Tuning an antibody Fv against ribosomal protein L15

The target is ribosomal protein L15 (RP-L18e, RPL18) from Nitrososphaerota: MTFNDYQIESIKRVARKTHAKVWTNIVKKLEHDHEINVGNLSRVTKTGDVIAVPGKVLGAGVIEHSITIGAVSFSETAKVKIKNAGGTVMLIEKLVETNPDGKGVKIFVG

The starting antibody Fv, numbered sequentially along each chain: VH: QVQLQQSGPRLVRPSQTLSLTCAISGDSITNPLNEWSWIRQSPSRGLEWLGRTYYSDSWKNEYAVSVKSRITVNPDTSRNQFTLQLNSVTPEDTALYYCARERIRVLGPYSWYWGQGTLVTVSS VL: QSALTQPASVSGSPGQSITISCTGTSSDVGSLKYVTWYQQHPDKAPKVLLYYNDQRQSGVSSRFSGSKSGNTASLTISGLQAEDQADYHCSSYTSDDLLVFGGGTKLTVL

Modelled complex:
Amino acid sequence: MTFNDYQIESIKRVARKTHAKVWTNIVKKLEHDHEINVGNLSRVTKTGDVIAVPGKVLGAGVIEHSITIGAVSFSETAKVKIKNAGGTVMLIEKLVETNPDGKGVKIFVG
Amino acid sequence: QVQLQQSGPRLVRPSQTLSLTCAISGDSITNPLNEWSWIRQSPSRGLEWLGRTYYSDSWKNEYAVSVKSRITVNPDTSRNQFTLQLNSVTPEDTALYYCARERIRVLGPYSWYWGQGTLVTVSS
Amino acid sequence: QSALTQPASVSGSPGQSITISCTGTSSDVGSLKYVTWYQQHPDKAPKVLLYYNDQRQSGVSSRFSGSKSGNTASLTISGLQAEDQADYHCSSYTSDDLLVFGGGTKLTVL
């Protein structure tokens, strides 16, 4: 999955204006396909973490703590598991707009 | 709800300075997603973008070449407003002046809000 | 002095399709990478119809569409209606990222 040129340029503009290295890194990682399962996310995150995944989140494994996560896409199973654990899912585009300075945002690729 | 409220004189004499104010409600002038512009419209020249100000790690200004030598756009964070100052005006500066906010969007829709407009006449 | 050229007027009858052009006239305007189209009714500020060449703004009818070929962008209005009678503007950016507008087009619905 690829972002169109308008979206990529918009993320770059945000990163430059806020000095958000995390969004610069996200643009870079979007050049390649990434996948991560909720079980993997569970092992590397804790309650309250704000997560950016420049790829697809898949539904294998268990997650029992809440995270806020933005990704390129989610399997339906992944969405259900994350929401059932009290978390919030969104597209990475929305995460950039709600967290423009990138402070507290962690990147995971799989 | 974002609102842009314009104020300022409607008649200016040639060679004087045109000054307009745009007061912002429902958003912050320092919001890093926003850029604050002045645009004018006349029957002979249509729409003309004049310049913008925005906050990043500091205040930045960018101006149209046609007015660069005469224009200043100033933010005022304490009043959440920004101003247009256009020096040495001539009758050719007679126009309907708009302030506007462009918001950077990654996930549509595009956001471009305009003030109500102020008709400024420059005449002797 | 506008770096973007639009026809001064265009007319059409209800139900017809019309096209309004916007042509970059100098190298400074470049390839028209980020064309925005605006509709303006009398005594109103312009409203965005299309952004990024062909993306429709929220709430804009699918009767409005955009395209670009070379240094010319086009706005097409299909199924012309009386309420489409308005002024139409295009905008783009210089190589220095400065905004420029076209001269505007008055659309008359016959």
């Amino acid at each position: 999955m690829t972002f169109n040129d308008y979206q990529i340029e918009s993320i770059k503009r945000v990163a430059r204006k806020t000095h958000a290295k995390v969004w610069t890194n996200i643009v870079k990682k979007l050049e390649h396909d990434h996948e991560i399962n909720v079980g993997n996310l569970s092992r590397v995150t804790k309650t309250g973490d704000v997560i950016a995944v420049p790829g697809k989140v898949l539904g294998a494994g268990v997650i029992e703590h809440s995270i806020t996560i933005g990704a390129v896409s989610f399997s339906e199973t992944a969405k259900v598991k994350i929401k059932n654990a009290g978390g919030t899912v969104m597209l990475i585009e929305k995460l950039v707009e709600t967290n423009p300075d990138g402070k507290g945002v962690k990147i995971f690729v799989g | 709800q974002v609102q842009l409220q314009q104020s300022g004189p409607r008649l200016v004499r040639p060679s004087q300075t045109l000054s307009l104010t745009c007061a912002i409600s429902g958003d912050s002038i320092t919001n890093p997603l926003n850029e604050w512009s002045w645009i004018r419209q006349s029957p002979s020249r249509g729409l003309e973008w004049l310049g913008r100000t925005y906050y990043s790690d500091s205040w930045k200004n960018e101006y149209a070449v046609s007015v660069k030598s005469r224009i200043t756009v100033n933010p005022d964070t304490s009043r959440n407003q920004f101003t247009l100052q256009l020096n040495s005006v001539t009758p050719e500066d007679t126009a309907l002046y708009y302030c506007a906010r462009e918001r950077i969007r990654v996930l549509g829709p595009y956001s471009w809000y305009w003030g109500q407009g102020t008709l400024v006449t420059v005449s002797s | 002095q506008s770096a973007l050229t639009q026809p001064a007027s265009v007319s059409g009858s209800p139900g017809q399709s019309i096209t309004i052009s916007c042509t970059g006239t100098s190298s400074d305007v470049g390839s028209l990478k980020y064309v925005t189209w605006y509709q303006q009714h009398p005594d109103k500020a312009p409203k965005v119809l299309l952004y990024y060449n062909d993306q429709r703004q929220s709430g804009v009818s699918s009767r409005f569409s955009g395209s670009k070929s070379g240094n010319t962008a086009s706005l097409t209005i299909s199924g012309l209606q009386a309420e489409d009678q308005a002024d139409y503007h295009c905008s783009s950016y210089t190589s220095d990222d400065l905004l420029v507008f076209g001269g505007g087009t008055k659309l008359t619905v016959l």

All structures and binding effects here are computed judgments of a modelled interface, not measurements.

Round 1. Problem: What does heavy-chain Leu33→Phe/Tyr55→Leu/Ser56→Ile/Leu107→Phe do? Leu33 rests against target Val14 and Glu97, Tyr55 has no steady partner, and Ser56 grazes target Lys17. Leu107 meets target Glu93 and shares a backbone hydrogen bond with Glu97. Solution: The variant scores far below the starting design, which remains the working design. It cannot be placed reliably on the target. Larger side chains may crowd the area around target Glu97, but no single mutation can be blamed.

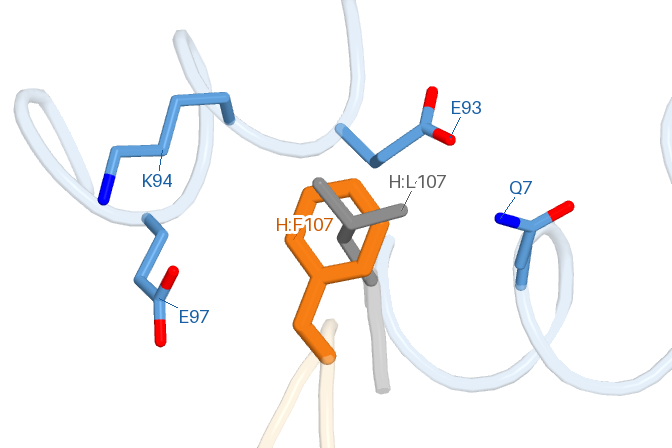
Heavy-chain Leu107→Phe near target Gln7, Glu93, Lys94 and Glu97, with the old side chain gray, the new one orange and target residues blue. The close-ups each come from a single predicted structure, whose polar contacts are dashed; a bond that most other predictions lack is treated as absent in the text.

Round 2. Problem: How does heavy-chain Leu33→Phe/Leu107→Tyr fare? These leucines, in CDR-H1 and CDR-H3, touch target Val14 and Glu93 respectively, and both contact Glu97. Solution: The variant is predicted to bind more weakly and is dropped. Its position on the target is uncertain. At least one of these sites probably suits a branched aliphatic side chain better than a rigid ring.

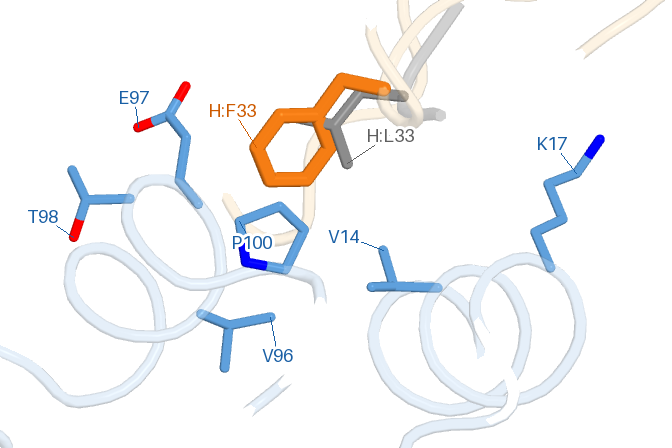
Heavy-chain Leu33→Phe near target Val14, Lys17, Glu97 and Pro100.

Round 3. Problem: What follows from heavy-chain Ile104→Val/Arg105→Gly/Val106→Ile/Leu107→Tyr in CDR-H3? Ile104 lies against target Arg13 and Lys17. Arg105 forms a salt bridge with target Glu97 and backbone hydrogen bonds with Tyr6 and Ser10. Val106 nestles among target Ser10, Ile11, Glu93, Val96 and Glu97, with Leu107 alongside. Solution: This set scores below the working design and yields no dependable complex. Glycine removes a charge and loosens the backbone, which may contribute, though its effect is not isolated.

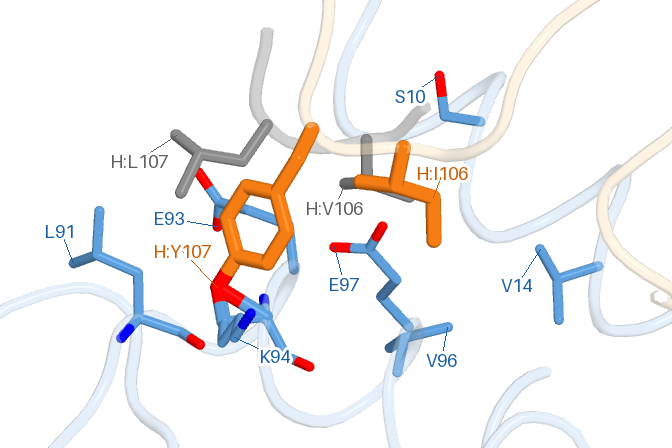
Heavy-chain Val106→Ile/Leu107→Tyr near target Ser10, Val14, Glu93 and Glu97.

Round 4. Problem: Light-chain Tyr34, in CDR-L1, leans on target Glu9. What happens when Tyr34→Phe removes its hydroxyl? Solution: The mutation is predicted to be tolerated, scoring about level, and is not kept. Phenylalanine still meets target Glu9, suggesting that the ring supplies this contact.

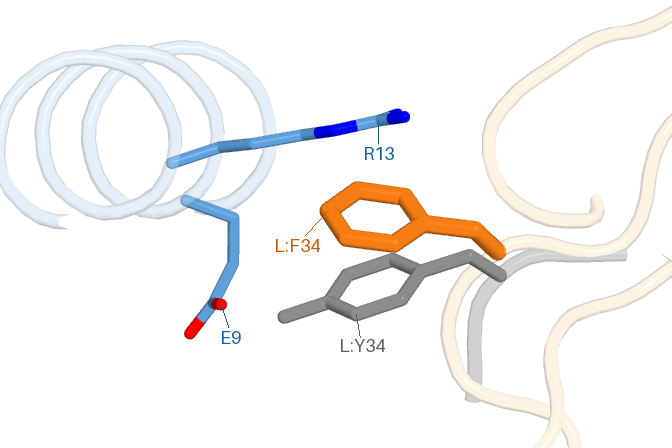
Light-chain Tyr34→Phe near target Glu9 and Arg13, with the old binder laid onto the new pose.

Round 5. Problem: What comes of heavy-chain Ser56→Asp/Glu102→Ile/Arg105→Tyr with light-chain Tyr34→Arg? Ser56 and Glu102 brush target Lys17 and Arg13 respectively, Arg105 pairs with target Glu97, and Tyr34 touches target Glu9. Solution: The combination is predicted to be severely damaging, and no trustworthy arrangement emerges. Every mutation alters a charge, so disturbed electrostatic pairing is a plausible but unconfirmed cause.

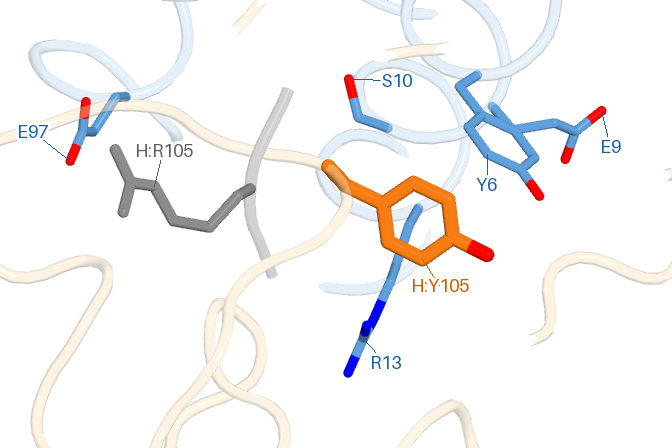
Heavy-chain Arg105→Tyr near target Tyr6, Glu9, Ser10, Arg13 and Glu97.

Round 6. Problem: How does heavy-chain Asp57→Ser/Arg105→Pro/Val106→Ile/Tyr110→Ser compare? Asp57 touches target His19, Arg105 bridges to target Glu97, Val106 sits between the target's helices, and Tyr110 skims target Tyr6. Solution: Predicted binding is about unchanged, and the working design stays. Ser57 and Ser110 have no steady partners, Pro105 lacks the arginine's bonds, and Ile106 meets target Val14 and Glu93. Heavy-chain Arg103 now pairs with target Glu97 and heavy-chain Leu107 reaches target Lys94. These gains may offset the losses, although heavy-chain Arg52 also nears the like-charged target Arg13.

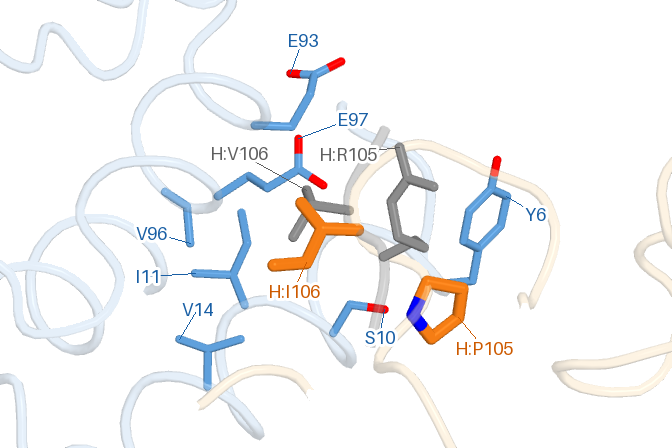
Heavy-chain Arg105→Pro/Val106→Ile near target Tyr6, Ser10, Val14, Glu93 and Glu97.

Round 7. Problem: Heavy-chain Tyr54, in CDR-H2, lies against target Lys17. What is the effect of Tyr54→Ser? Solution: The variant is predicted to bind more tightly and becomes the working design. Serine only grazes target Lys17, and heavy-chain Ile104 loses that lysine, but heavy-chain Ser56 gains contact with target Thr18. Removing the bulky ring may let CDR-H2 settle more comfortably against this end of the helix.

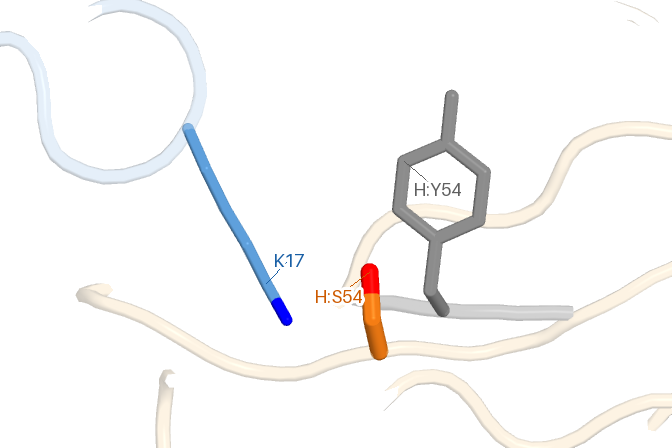
Heavy-chain Tyr54→Ser beside target Lys17.

Round 8. Problem: What does heavy-chain Arg105→Pro do alone? The arginine has a salt bridge with target Glu97 and a backbone hydrogen bond with Ser10. Solution: It scores below the working design and is set aside. Proline keeps the Ser10 bond, but the binder shifts. Heavy-chain Val106 loses target Ile11 and its backbone bond with Glu97, and light-chain Tyr52 loses target Asp5. New salt bridges, from heavy-chain Arg103 to target Glu97 and heavy-chain Asp57 to target Lys103, apparently fail to compensate.

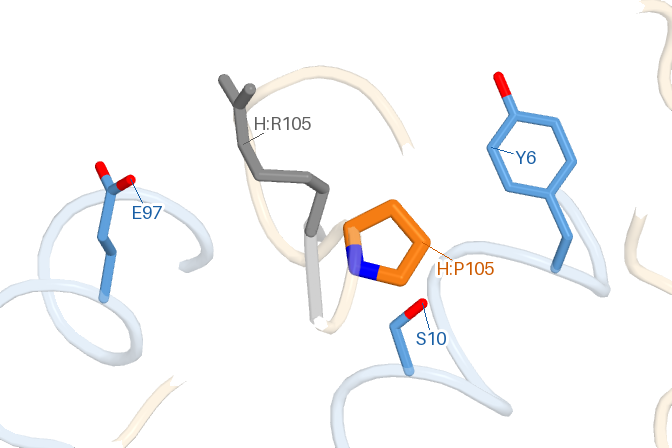
Heavy-chain Arg105→Pro near target Tyr6, Ser10 and Glu97.

Round 9. Problem: Heavy-chain Leu33 rests on the acidic target Glu97. How does Leu33→Lys, which adds a positive charge, fare? Solution: The variant is predicted to bind far more weakly, with no reliable placement, so leucine stays. With target Val14 and Pro100 nearby, the site may need nonpolar packing more than an opposite charge.

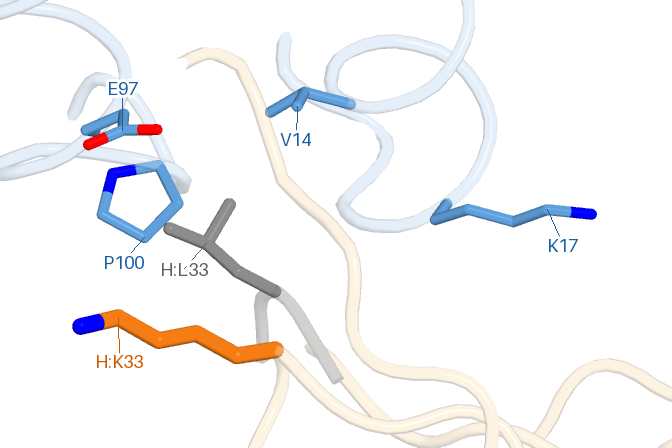
Heavy-chain Leu33→Lys near target Val14, Lys17, Glu97 and Pro100.

Round 10. Problem: What about light-chain Tyr34→His/Asp97→Tyr? Tyr34 now just brushes target Arg13, while Asp97, in CDR-L3, forms a salt bridge with target Arg16. Solution: The pair is predicted to be advantageous and joins the working design. His34 touches target Tyr6. Tyr97 hydrogen-bonds to target Glu9 and lies against Glu9, Arg13 and Arg16. A ring spread across these long side chains may be worth more than an exposed salt bridge, though either mutation could be responsible.

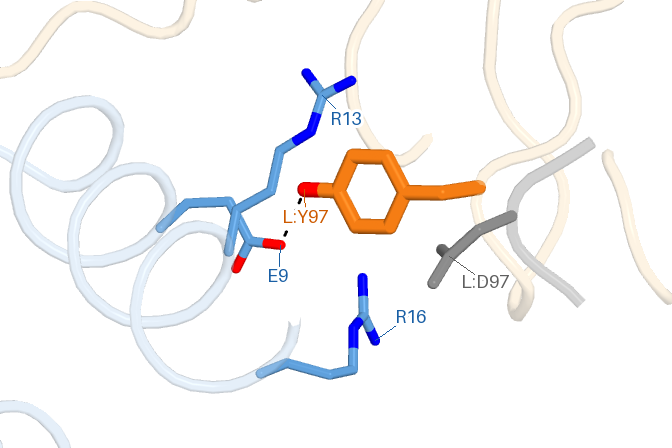
Light-chain Asp97→Tyr near target Glu9, Arg13 and Arg16.

Round 11. Problem: What results from heavy-chain Ile104→Met with light-chain Tyr52→Gln/Tyr93→Leu/Ser95→Thr? Ile104 contacts target Arg13, and Tyr52, in CDR-L2, covers target Asp5, Tyr6 and Glu9. Tyr93 and Ser95 lightly touch target Arg13 and Arg16 respectively. Solution: The variant scores far below the working design, and its binding geometry is unresolved. Losing the broad Tyr52 ring is one possible cause, but the mutations cannot be separated.

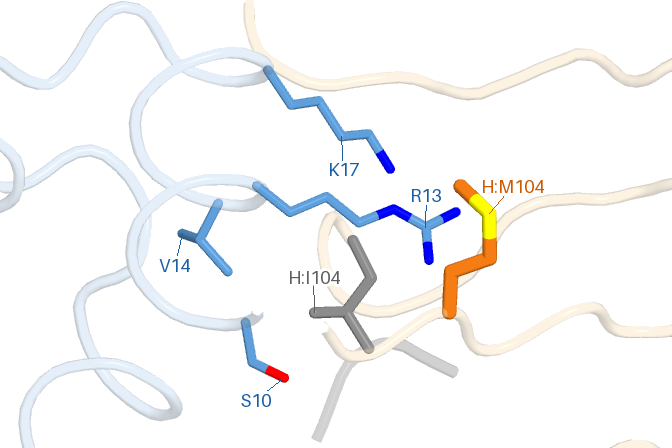
Heavy-chain Ile104→Met near target Ser10, Arg13, Val14 and Lys17, with the variant laid onto the earlier design's pose.

Round 12. Problem: How does heavy-chain Arg105→Pro behave with the updated light chain? Arg105 pairs with target Glu97 and has backbone hydrogen bonds with Tyr6 and Ser10. Solution: Here it is predicted to be severely damaging. Proline merely grazes target Ser10, and heavy-chain Val106 loses its hold on target Ile11 and Glu97. Heavy-chain Arg103 and Leu107 gain contacts with that glutamate, and light-chain Tyr52 bonds to target Ser10, seemingly to little avail. Arg105 stays, and probably helps seat its neighbor as well as supplying charge.

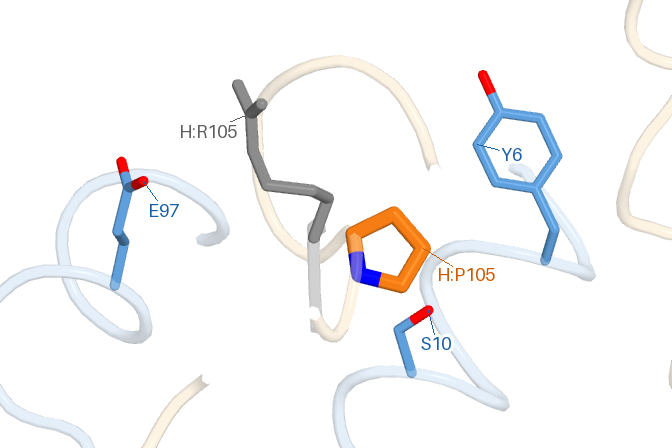
Heavy-chain Arg105→Pro beside target Tyr6, Ser10 and Glu97.

Round 13. Problem: What happens with heavy-chain Asp57→Gln/Ile104→Lys and light-chain Tyr51→Val/Tyr97→Glu? Asp57 skims target His19, Ile104 meets target Arg13, the framework residue Tyr51 touches target Tyr6, and Tyr97 spans target Glu9, Arg13 and Arg16. Solution: This variant is predicted to bind far more weakly and is discarded. No credible complex shows why. Repulsion is possible, since the new lysine would sit near target Arg13 and the new glutamate near target Glu9.

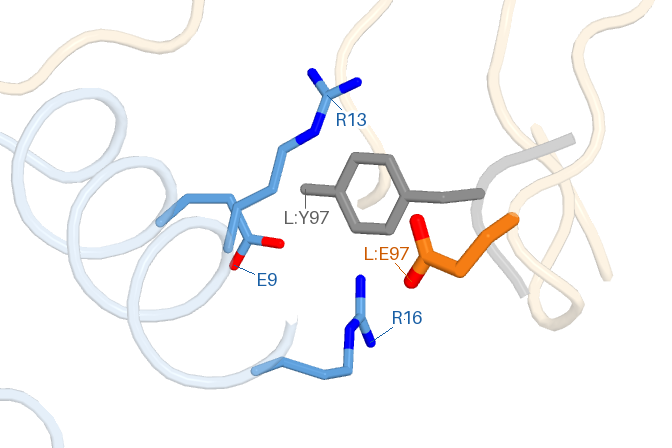
Light-chain Tyr97→Glu near target Glu9, Arg13 and Arg16, with the variant laid onto the earlier design's pose.

Round 14. Problem: How does heavy-chain Val106→Ile fare with light-chain Ser95→Arg? Val106 sits among target Ser10, Ile11, Glu93, Val96 and Glu97, with backbone hydrogen bonds to Gln7 and Glu97. Ser95 grazes target Arg16. Solution: The pair scores about level with the working design and is not adopted. Isoleucine reproduces valine's contacts, suggesting room for its extra carbon, while Arg95 finds no lasting partner.

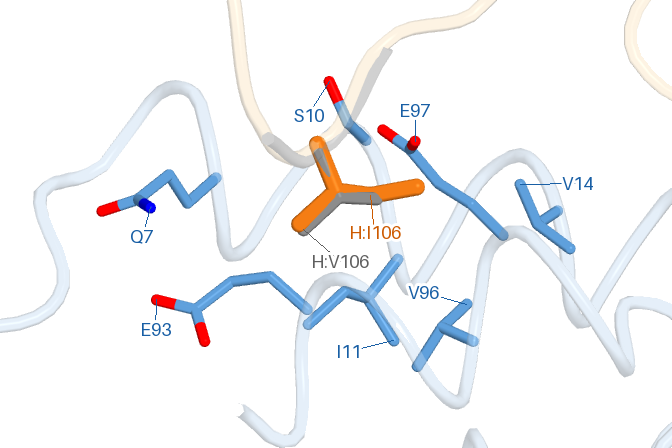
Heavy-chain Val106→Ile among target Gln7, Ser10, Ile11, Glu93, Val96 and Glu97.

Round 15. Problem: What does light-chain Ser95→Arg do by itself, replacing a serine at the edge of target Arg16? Solution: It is predicted to be tolerated, without gain, so serine remains. The arginine makes no steady target contact and may simply face solvent.

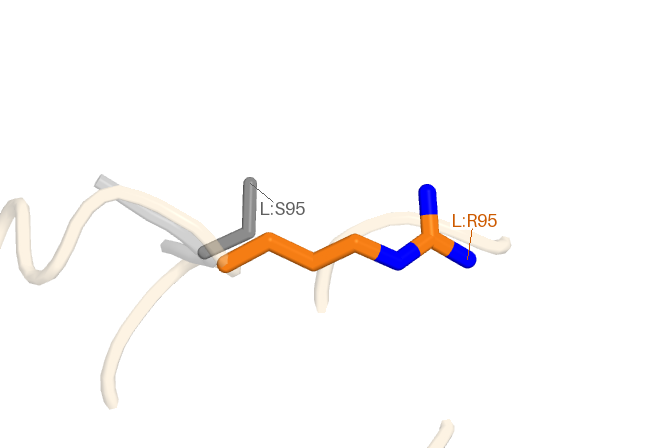
Light-chain Ser95→Arg, with no target residue close enough to be drawn.

Round 16. Problem: What comes of heavy-chain Asn34→Asp/Val106→Ile with light-chain His34→Phe/Leu98→Tyr? Asn34 shares a backbone hydrogen bond with target Lys17, Val106 lies between the target's helices, His34 touches target Tyr6, and Leu98 has no steady partner. Solution: The variant scores far above the working design and replaces it. Asp34 and Ile106 keep the earlier contacts, Phe34 covers target Tyr6 and Glu9, and Tyr98 still lacks a partner. Heavy-chain Leu33 regains target Val14, light-chain Lys33 forms a salt bridge with target Glu9, and light-chain Asn53 hydrogen-bonds to target Tyr6. That tyrosine loses heavy-chain Arg105 and light-chain Tyr51, while target Asp5 loses light-chain Tyr52. An acid near target Lys17 and a resettled light chain may both help, but no mutation can claim the gain alone.

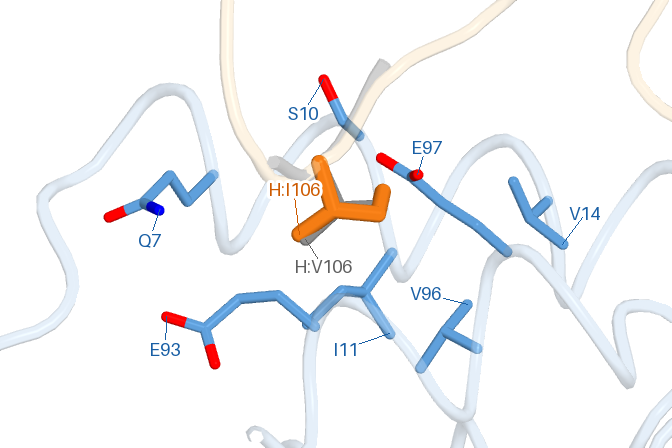
Heavy-chain Val106→Ile near target Gln7, Ser10, Ile11, Val14, Glu93, Val96 and Glu97.

The best design overall comes from round 16 and is predicted to bind far more tightly than the start. It carries heavy-chain Asn34→Asp/Tyr54→Ser/Val106→Ile and light-chain Tyr34→Phe/Asp97→Tyr/Leu98→Tyr.

Its sequence: VH: QVQLQQSGPRLVRPSQTLSLTCAISGDSITNPLDEWSWIRQSPSRGLEWLGRTSYSDSWKNEYAVSVKSRITVNPDTSRNQFTLQLNSVTPEDTALYYCARERIRILGPYSWYWGQGTLVTVSS VL: QSALTQPASVSGSPGQSITISCTGTSSDVGSLKFVTWYQQHPDKAPKVLLYYNDQRQSGVSSRFSGSKSGNTASLTISGLQAEDQADYHCSSYTSDYYLVFGGGTKLTVL

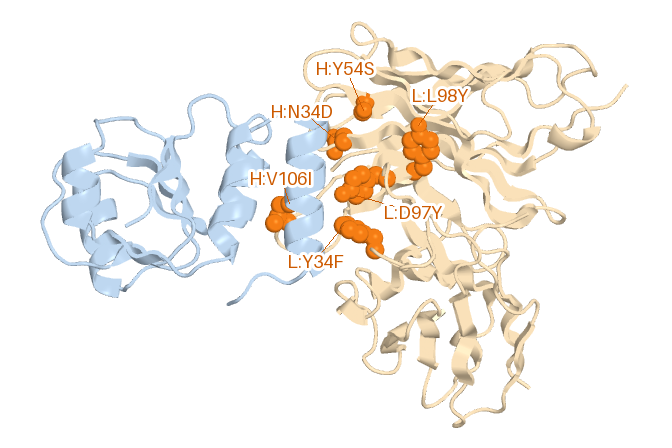
The whole final complex, with the target pale blue, the binder pale orange and side chains that differ from the start as orange spheres.

For this target, the predictions favor a CDR-H3 seated between the helix bearing Ser10 and Ile11 and the one bearing Glu93 and Glu97. On the heavy chain, that means valine or isoleucine at 106, leucine retained at 33 and 107, and arginine at 105 to pair with target Glu97. Near target Lys17, a small serine at heavy-chain 54 is preferred to tyrosine.

The best modelled interface also matches the target's exposed charges: heavy-chain Glu35 and Glu102 pair with target Lys17 and Arg13, and light-chain Lys33 and Asp96 with target Glu9 and Arg16. Aromatic rings at light-chain 34, 52 and 97 cover target Tyr6, Glu9 and Arg13.

The predictions argue against lysine at heavy-chain 33 and proline at heavy-chain 105, the latter tolerated only alongside other mutations. Rings at heavy-chain 33 or 107 and replacements for heavy-chain Ile104 also look unfavorable, though that evidence comes only from combined mutations.